# Minibinder design against a bacterial DUF2480 family protein

Target sequence: MNFTIIDINDMLDKGIFKEDAFIAQAEQIDWALYKDKKILIRGCLSSIIPPWAYMILTGKLAAIAQSIRFGNEHDHIIILRKKNS

Starting binder sequence: GIVEIVRFIYRFLKDFGLVDSEVEEKIRKALERVPDSNSEASVMRLLADFFEILVDFADARGIDSEEIIQELARFFPANFSEFSEEYRKEIEEQ

Predicted complex (target, then binder):
């Protein structure tokens, strides 16, 4: 297990997923820190996360991450992998 | 629901001229596989299928798939109120 974790639980507003708060937090993250990292975007068990939230995170990471996965450490799906270029 | 989100994404692709008959068929098949459940696993599987379709389409046309994904990510915030209204209507019709 060698992932850099982005945990959507850390992006909730008082335990609740709020669209405006999520977008604001995503804009404040220093995305450069994730360059060439294997990223696991870990969902939230206690809240329904809209699919576009995952898309925003993927868009921020797409040009810089080594790879992006959704799920958890044991059960995840590869979404994007940096091409050999 | 999840179906409405996929249709919104399809509208994005269509508006940017990124859809042809092959992509439309792949999206249609992906939608037929979606269960009625809104489970997180179902959402993630649909998104994985969608990104695979997008990357394959971009590669076939020599377009930078990473750039298209970034444009999609910008598209959602710019259109969020419209999307939220459609989502709210769906909840009210349950």
């Amino acid at each position: 297990m060698n992932f850099t974790i982005i945990d959507i639980n850390d992006m909730l507003d008082k335990g609740i997923f709020k669209e405006d708060a999520f977008i604001a937090q995503a804009e404040q993250i220093d995305w450069a820190l994730y360059k060439d990292k294997k990223i696991l975007i870990r969902g939230c068990l206690s809240s329904i996360i809209p699919p576009w939230a995952y898309m925003i995170l993927t868009g921020k990471l797409a040009a810089i991450a080594q790879s992006i996965r959704f799920g958890n450490e044991h059960d995840h799906i590869i979404i994007l992998r940096k091409k050999n270029s | 629901g999840i179906v409405e989100i996929v249709r919104f994404i399809y509208r994005f692709l269509k508006d940017f001229g990124l859809v042809d008959s092959e992509v439309e068929e792949k999206i249609r098949k992906a939608l037929e596989r979606v269960p009625d459940s809104n489970s997180e696993a179902s959402v993630m599987r649909l998104l994985a299928d969608f990104f695979e379709i997008l990357v394959d389409f971009a590669d076939a046309r020599g377009i930078d798939s990473e750039e298209i994904i970034q444009e999609l990510a910008r598209f959602f915030p710019a259109n969020f109120s419209e999307f939220s209204e459609e989502y709210r209507k769906e909840i009210e019709e349950q």

All structures and outcomes here are computed predictions, so experiments could show different effects on binding.

## 1. S65E and E66W

The first variant combines S65E and E66W in binder helix 4, and it underperforms the starting design in silico. Originally, binder S65 only grazes target K83, while binder E66 rests against target A63. The variant cannot be placed reliably on the target, so there are no new contacts to interpret, and neither change can be blamed alone.

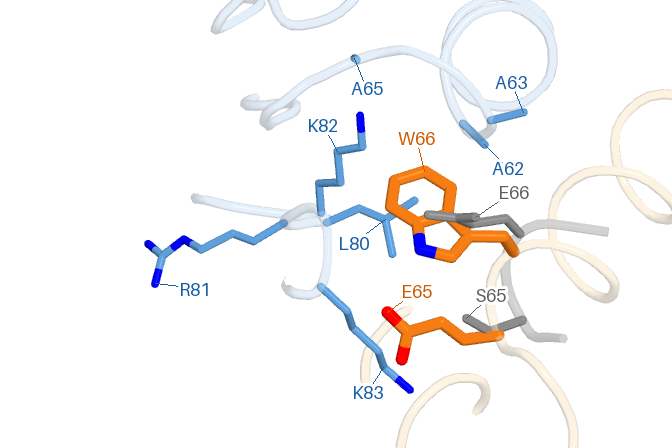
S65E and E66W near target A63 and K83, with old side chains in gray, new ones in orange and target residues in blue. The close-ups each come from a single predicted structure, whose polar contacts are dashed; some don't hold up in repeat predictions, and the text doesn't count them.

## 2. F51M

F51M, in binder helix 3, performs about level with the starting design in silico. The phenylalanine lies against target T58 and I79; methionine keeps T58 but trades I79 for M55, which in turn loses its contact with binder I9. These hydrophobic exchanges may roughly cancel. The starting design remains the running best.

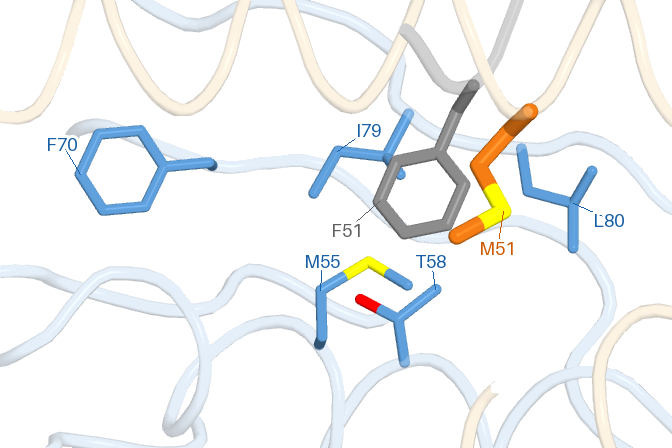
F51M beside target M55, T58 and I79.

## 3. F51R

At the same binder position, F51R underperforms in silico. The ring's packing against target T58 and I79 gives way to a complex with no dependable binding geometry. A plausible reason is that arginine carries a charge into a largely nonpolar patch, where little would compensate for the water it sheds.

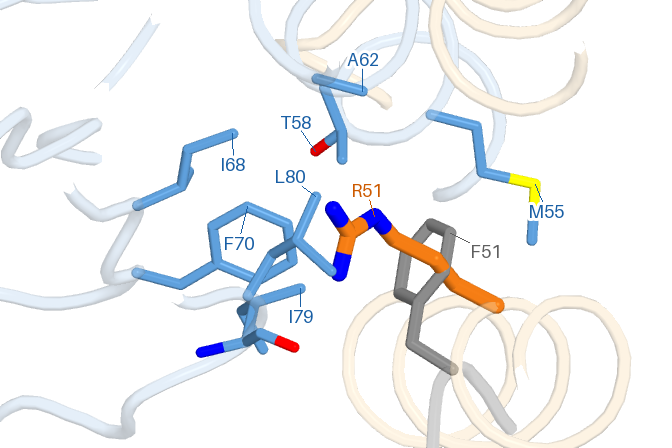
F51R laid onto the earlier design's pose, near target M55, T58 and I79.

## 4. F50W

With F50W in helix 3, the binder underperforms the running best in silico. The original phenylalanine sits against target M55, whereas the tryptophan variant has no trustworthy placement. The larger ring system may not fit here, though no clash can be confirmed. The starting design is kept.

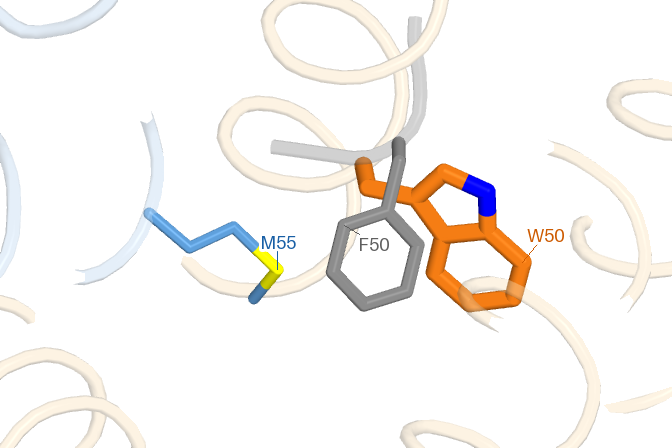
F50W next to target M55.

## 5. L47I and F51M

Pairing L47I with F51M in binder helix 3 gives a variant that outperforms the starting design in silico. Binder L47 touches target Y54, M55 and F70, and isoleucine retains Y54 and M55. At binder position 51, methionine keeps target T58 and gives up I79.

Because F51M alone makes little difference, the gain probably comes from L47I, on its own or together with methionine. The lost contacts do not explain it, although isoleucine's branching near the backbone may fit this surface better. Both changes enter the running best.

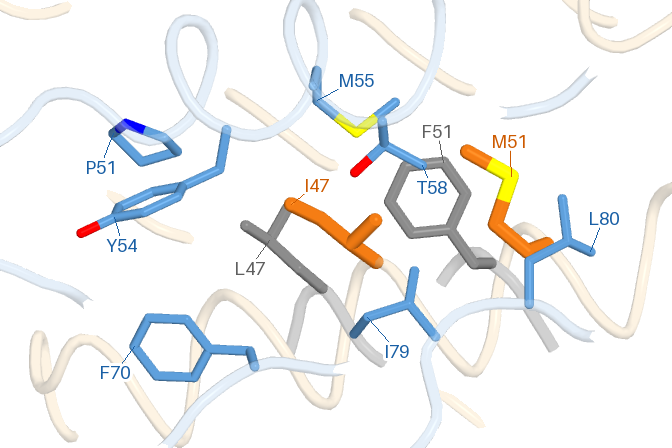
L47I and F51M among target Y54, M55, T58, F70 and I79.

## 6. Y87A

Y87A, in binder helix 4, underperforms in silico and is dropped. The tyrosine lies against target P50 and P51, and with alanine the binder has no reliable predicted position. Aromatic rings often stack well on prolines, so cutting back to a methyl group probably removes useful support.

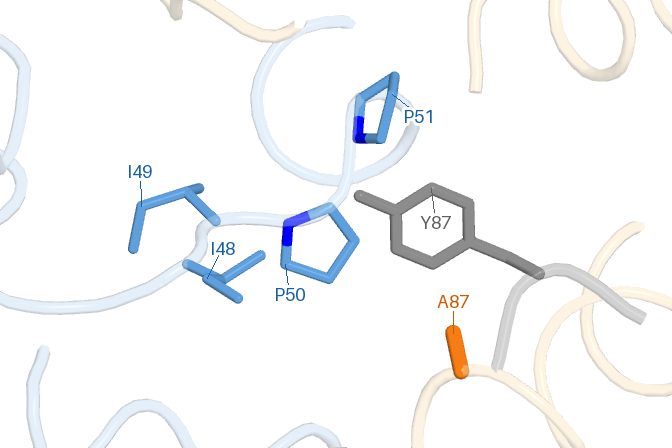
Y87A laid onto the earlier design's pose, beside target P50 and P51.

## 7. M51Y and F80Y

Together, M51Y in binder helix 3 and F80Y in helix 4 outperform the running best in silico. Where binder M51 meets only target T58, tyrosine also reaches I79 and L80. Binder Y80 keeps the phenylalanine's contacts with target I23 and W52, adds packing against E19 and forms a hydrogen bond to D20. Elsewhere, binder Y87 gains target I48, and binder I47 loses target Y54.

Broader nonpolar coverage and a hydroxyl paired with a carboxylate could each help, but their contributions cannot be separated. Both tyrosines are carried forward.

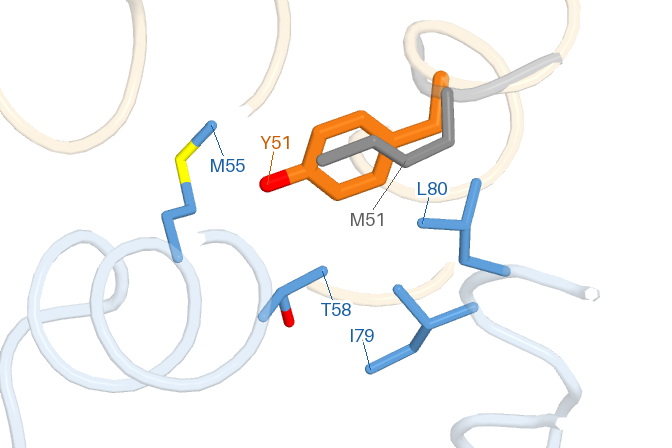
M51Y with target M55, T58, I79 and L80.

## 8. S65A

The helix 4 change S65A leaves the binder's in silico performance essentially unchanged. Neither serine nor alanine holds a steady contact with the target, which may explain the indifference. Packing shifts elsewhere in both directions: binder I69 gains target T58, for example, while binder M44 loses target I79. The running best keeps serine.

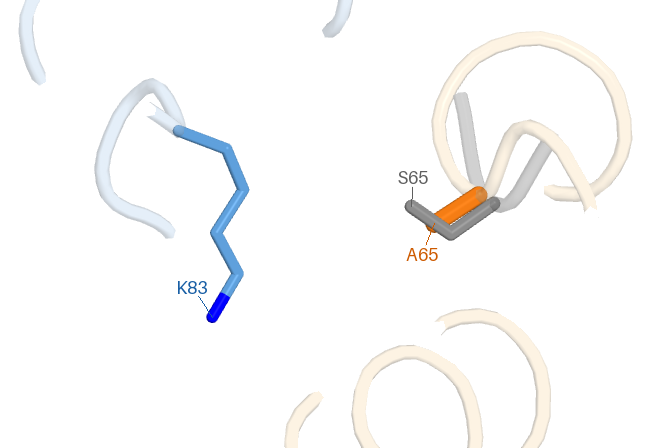
S65A near target K83.

## 9. I47F

A variant carrying I47F in binder helix 3 underperforms in silico. Phenylalanine preserves the isoleucine's contact with target M55 and adds P51, but binder Y87 loses target I48 and P50. The bulkier ring may disturb the fit along this stretch of the target, costing more than it adds. Isoleucine stays.

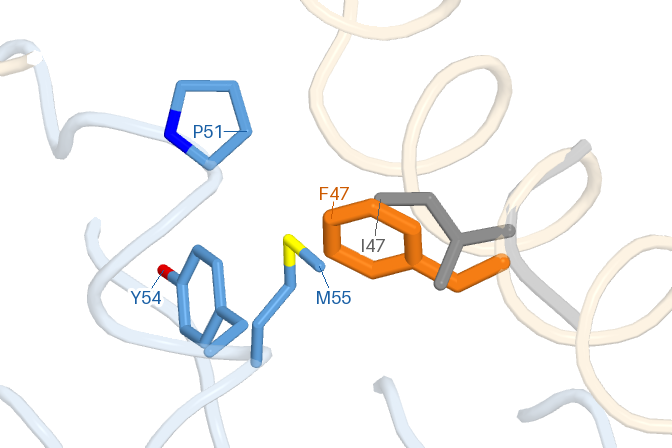
I47F alongside target P51, Y54 and M55.

## 10. P77Q

P77Q, in binder helix 4, outperforms the running best in silico and is adopted. Proline touches target I56, whereas glutamine lies against target I23 and hydrogen-bonds to E27. Binder A73 picks up target I56, although binder Y51 loses target L80 and binder Y87 loses target P50.

The new polar pairing is one likely benefit. Replacing proline also restores a backbone hydrogen-bond donor, which may steady the helix.

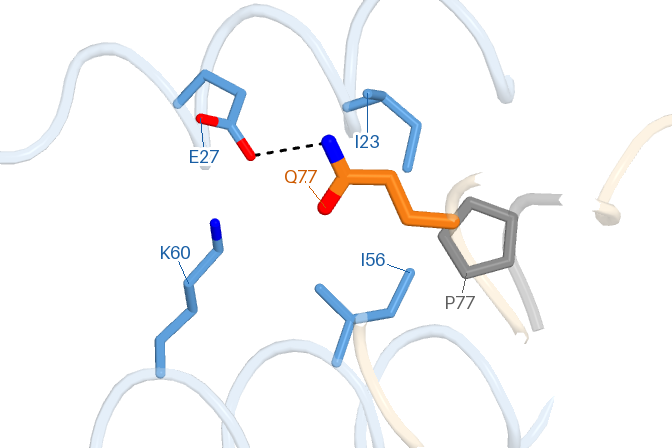
P77Q with target I23, E27 and I56.

## 11. F83M

Further along helix 4, F83M yields a binder that outperforms the running best in silico. Both side chains rest against target W52, so the contacts alone do not account for the gain. A flexible methionine may settle against the indole more easily than a rigid phenyl ring does. The change is carried forward.

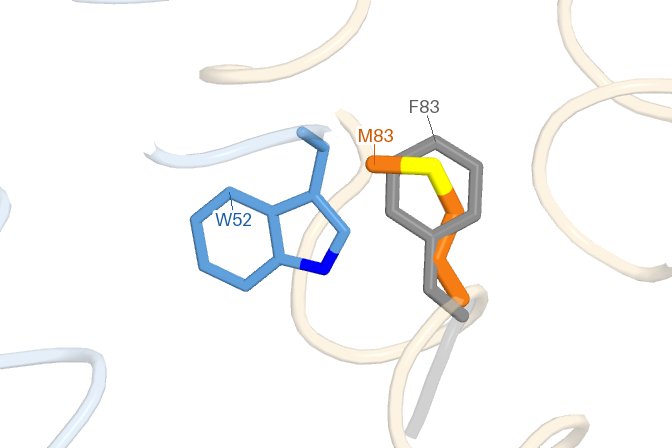
F83M against target W52.

## 12. E40Q and Y80K

Combining E40Q in binder helix 3 with Y80K in helix 4 underperforms in silico by a wide margin. Binder E40 hydrogen-bonds to target Y54 and the backbone of target C44; glutamine still touches target Y54 and F70 but makes neither bond. Binder K80 keeps target I23 and W52, and replaces the tyrosine's hydrogen bond to target D20 with salt bridges to E19 and D20.

Among other shifts, binder S84 gains a hydrogen bond to target W52, while binder A73 and F76 both lose target I56. The salt bridges apparently cannot offset the lost glutamate bonds, the lost aromatic ring or both. Neither change is isolated, and neither is kept.

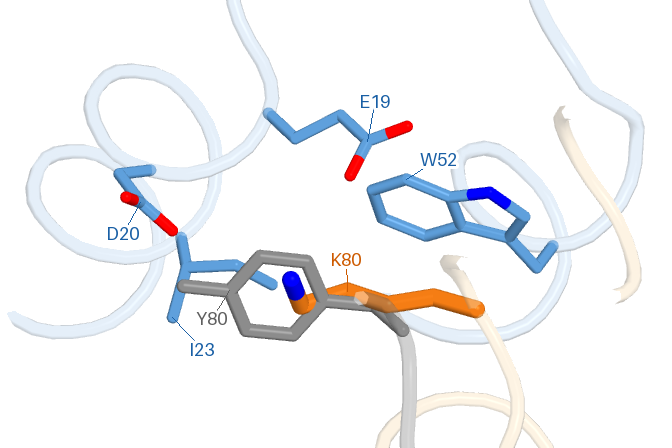
Y80K among target E19, D20, I23 and W52.

## 13. A73Y

The A73Y variant, altered in binder helix 4, underperforms in silico. Alanine sits against target I56 and G59, and tyrosine keeps both while extending to K60. Binder Y51 gains hydrogen bonds to target T58 and the G59 backbone, and binder E66 gains a salt bridge to target K82.

However, binder Y51, E66 and I69 lose their packing against target M55, A62 and T58, respectively. A small residue opposite the target's glycine probably lets the helices sit closer together. Alanine is retained.

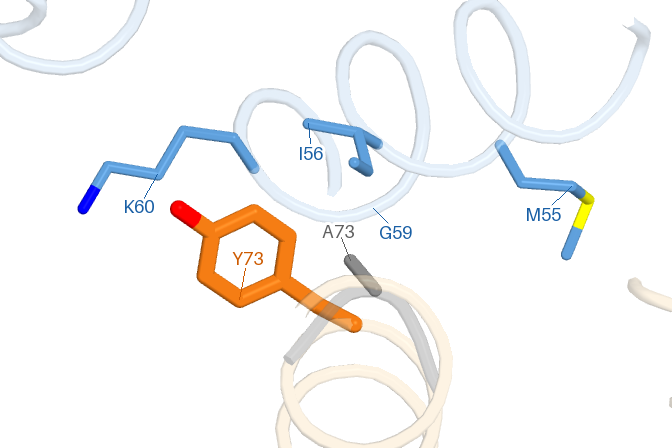
A73Y facing target I56, G59 and K60.

## 14. I69A

I69A, also in binder helix 4, heavily underperforms the running best in silico. Isoleucine nestles among target T58, A62 and L80, while alanine merely brushes G59 and A62. Neighbouring contacts rearrange too: binder Y51 gains a hydrogen bond to the backbone of target M55 but loses I79, and binder A73 loses target I56.

So large a penalty from a single truncation suggests that binder I69 is a hydrophobic anchor. It stays in place.

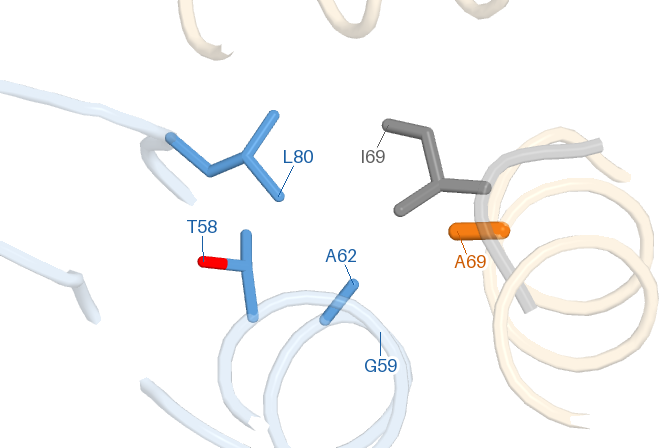
I69A with target T58, G59, A62 and L80.

## 15. M83I

With M83I in helix 4, the binder outperforms the running best in silico and replaces it. Isoleucine meets target W52, as methionine and phenylalanine do, so again the contacts offer no explanation. Flexibility alone cannot be the reason, since isoleucine is less flexible than methionine. The series suggests instead that a compact aliphatic group suits this part of the indole.

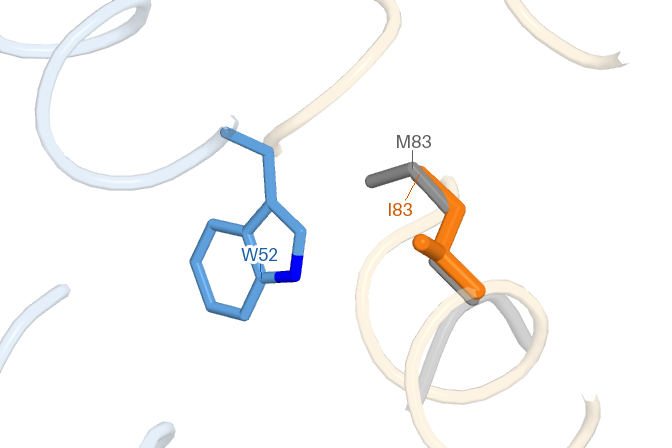
M83I beside target W52.

## 16. A41R and M44F

A41R and M44F, both in binder helix 3, together underperform in silico. Binder A41 only skims target F70 and I77, whereas arginine lies along I77 and forms a salt bridge with target D75. At binder position 44, phenylalanine keeps the methionine's contacts with target Y54 and F70 but loses I79.

Binder I47 and Y51 regain target F70 and L80, respectively, yet binder E40 loses its packing against target Y54 and F70 and its hydrogen bond to Y54. That disruption may outweigh the gains, though it cannot be assigned to either change. Both are discarded.

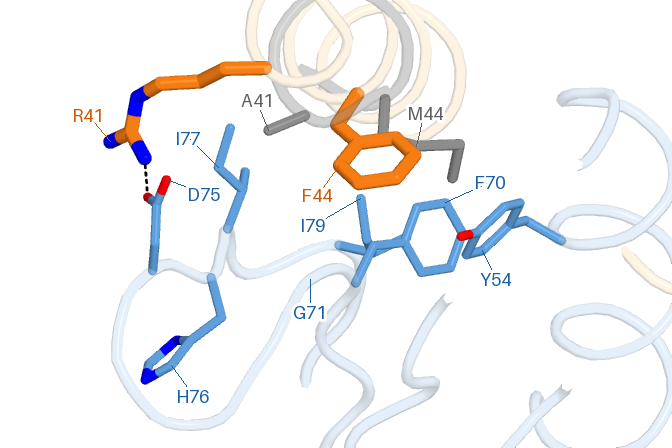
A41R and M44F near target Y54, F70, D75, I77 and I79.

## The resulting design

Variant 15 is the overall best, and it far outperforms the starting design in silico, with a confidently predicted interface. It carries L47I, F51Y, P77Q, F80Y and F83I.

Final binder sequence: GIVEIVRFIYRFLKDFGLVDSEVEEKIRKALERVPDSNSEASVMRLIADFYEILVDFADARGIDSEEIIQELARFFQANYSEISEEYRKEIEEQ

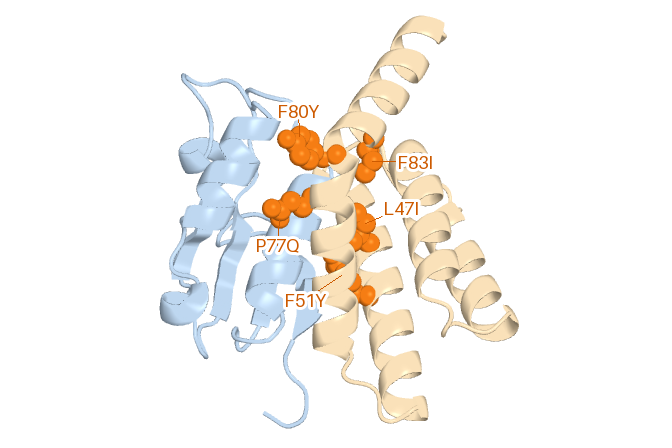
The whole final complex, with the target in pale blue, the binder in pale orange and side chains that differ from the start as orange spheres.

## What this target wants from a binder

The predictions favor a hydrophobic face on binder helices 3 and 4, covering the target helix from P51 to A62 and nearby strand residues F70, I79 and L80. On the binder, that means isoleucine at 47 and 69, phenylalanine at 50, an uncharged residue such as tyrosine at 51, and a small residue at 73. Binder position 83 does best with a compact aliphatic group against target W52. Binder Y87 is worth keeping, although its contacts with the target's prolines do not persist in the final model.

Around this core, the favored designs form hydrogen bonds from binder E40 to target Y54, binder Q77 to target E27 and binder Y80 to target D20. Of these binder residues, only Q77 is tested on its own.

The predictions disfavor arginine at binder position 51, larger aromatic replacements at 47, 50 and 73, and alanine at 69 or 87. Added salt bridges do not rescue variants that lose established packing or hydrogen bonds, so each new contact is best weighed against what its neighbours give up.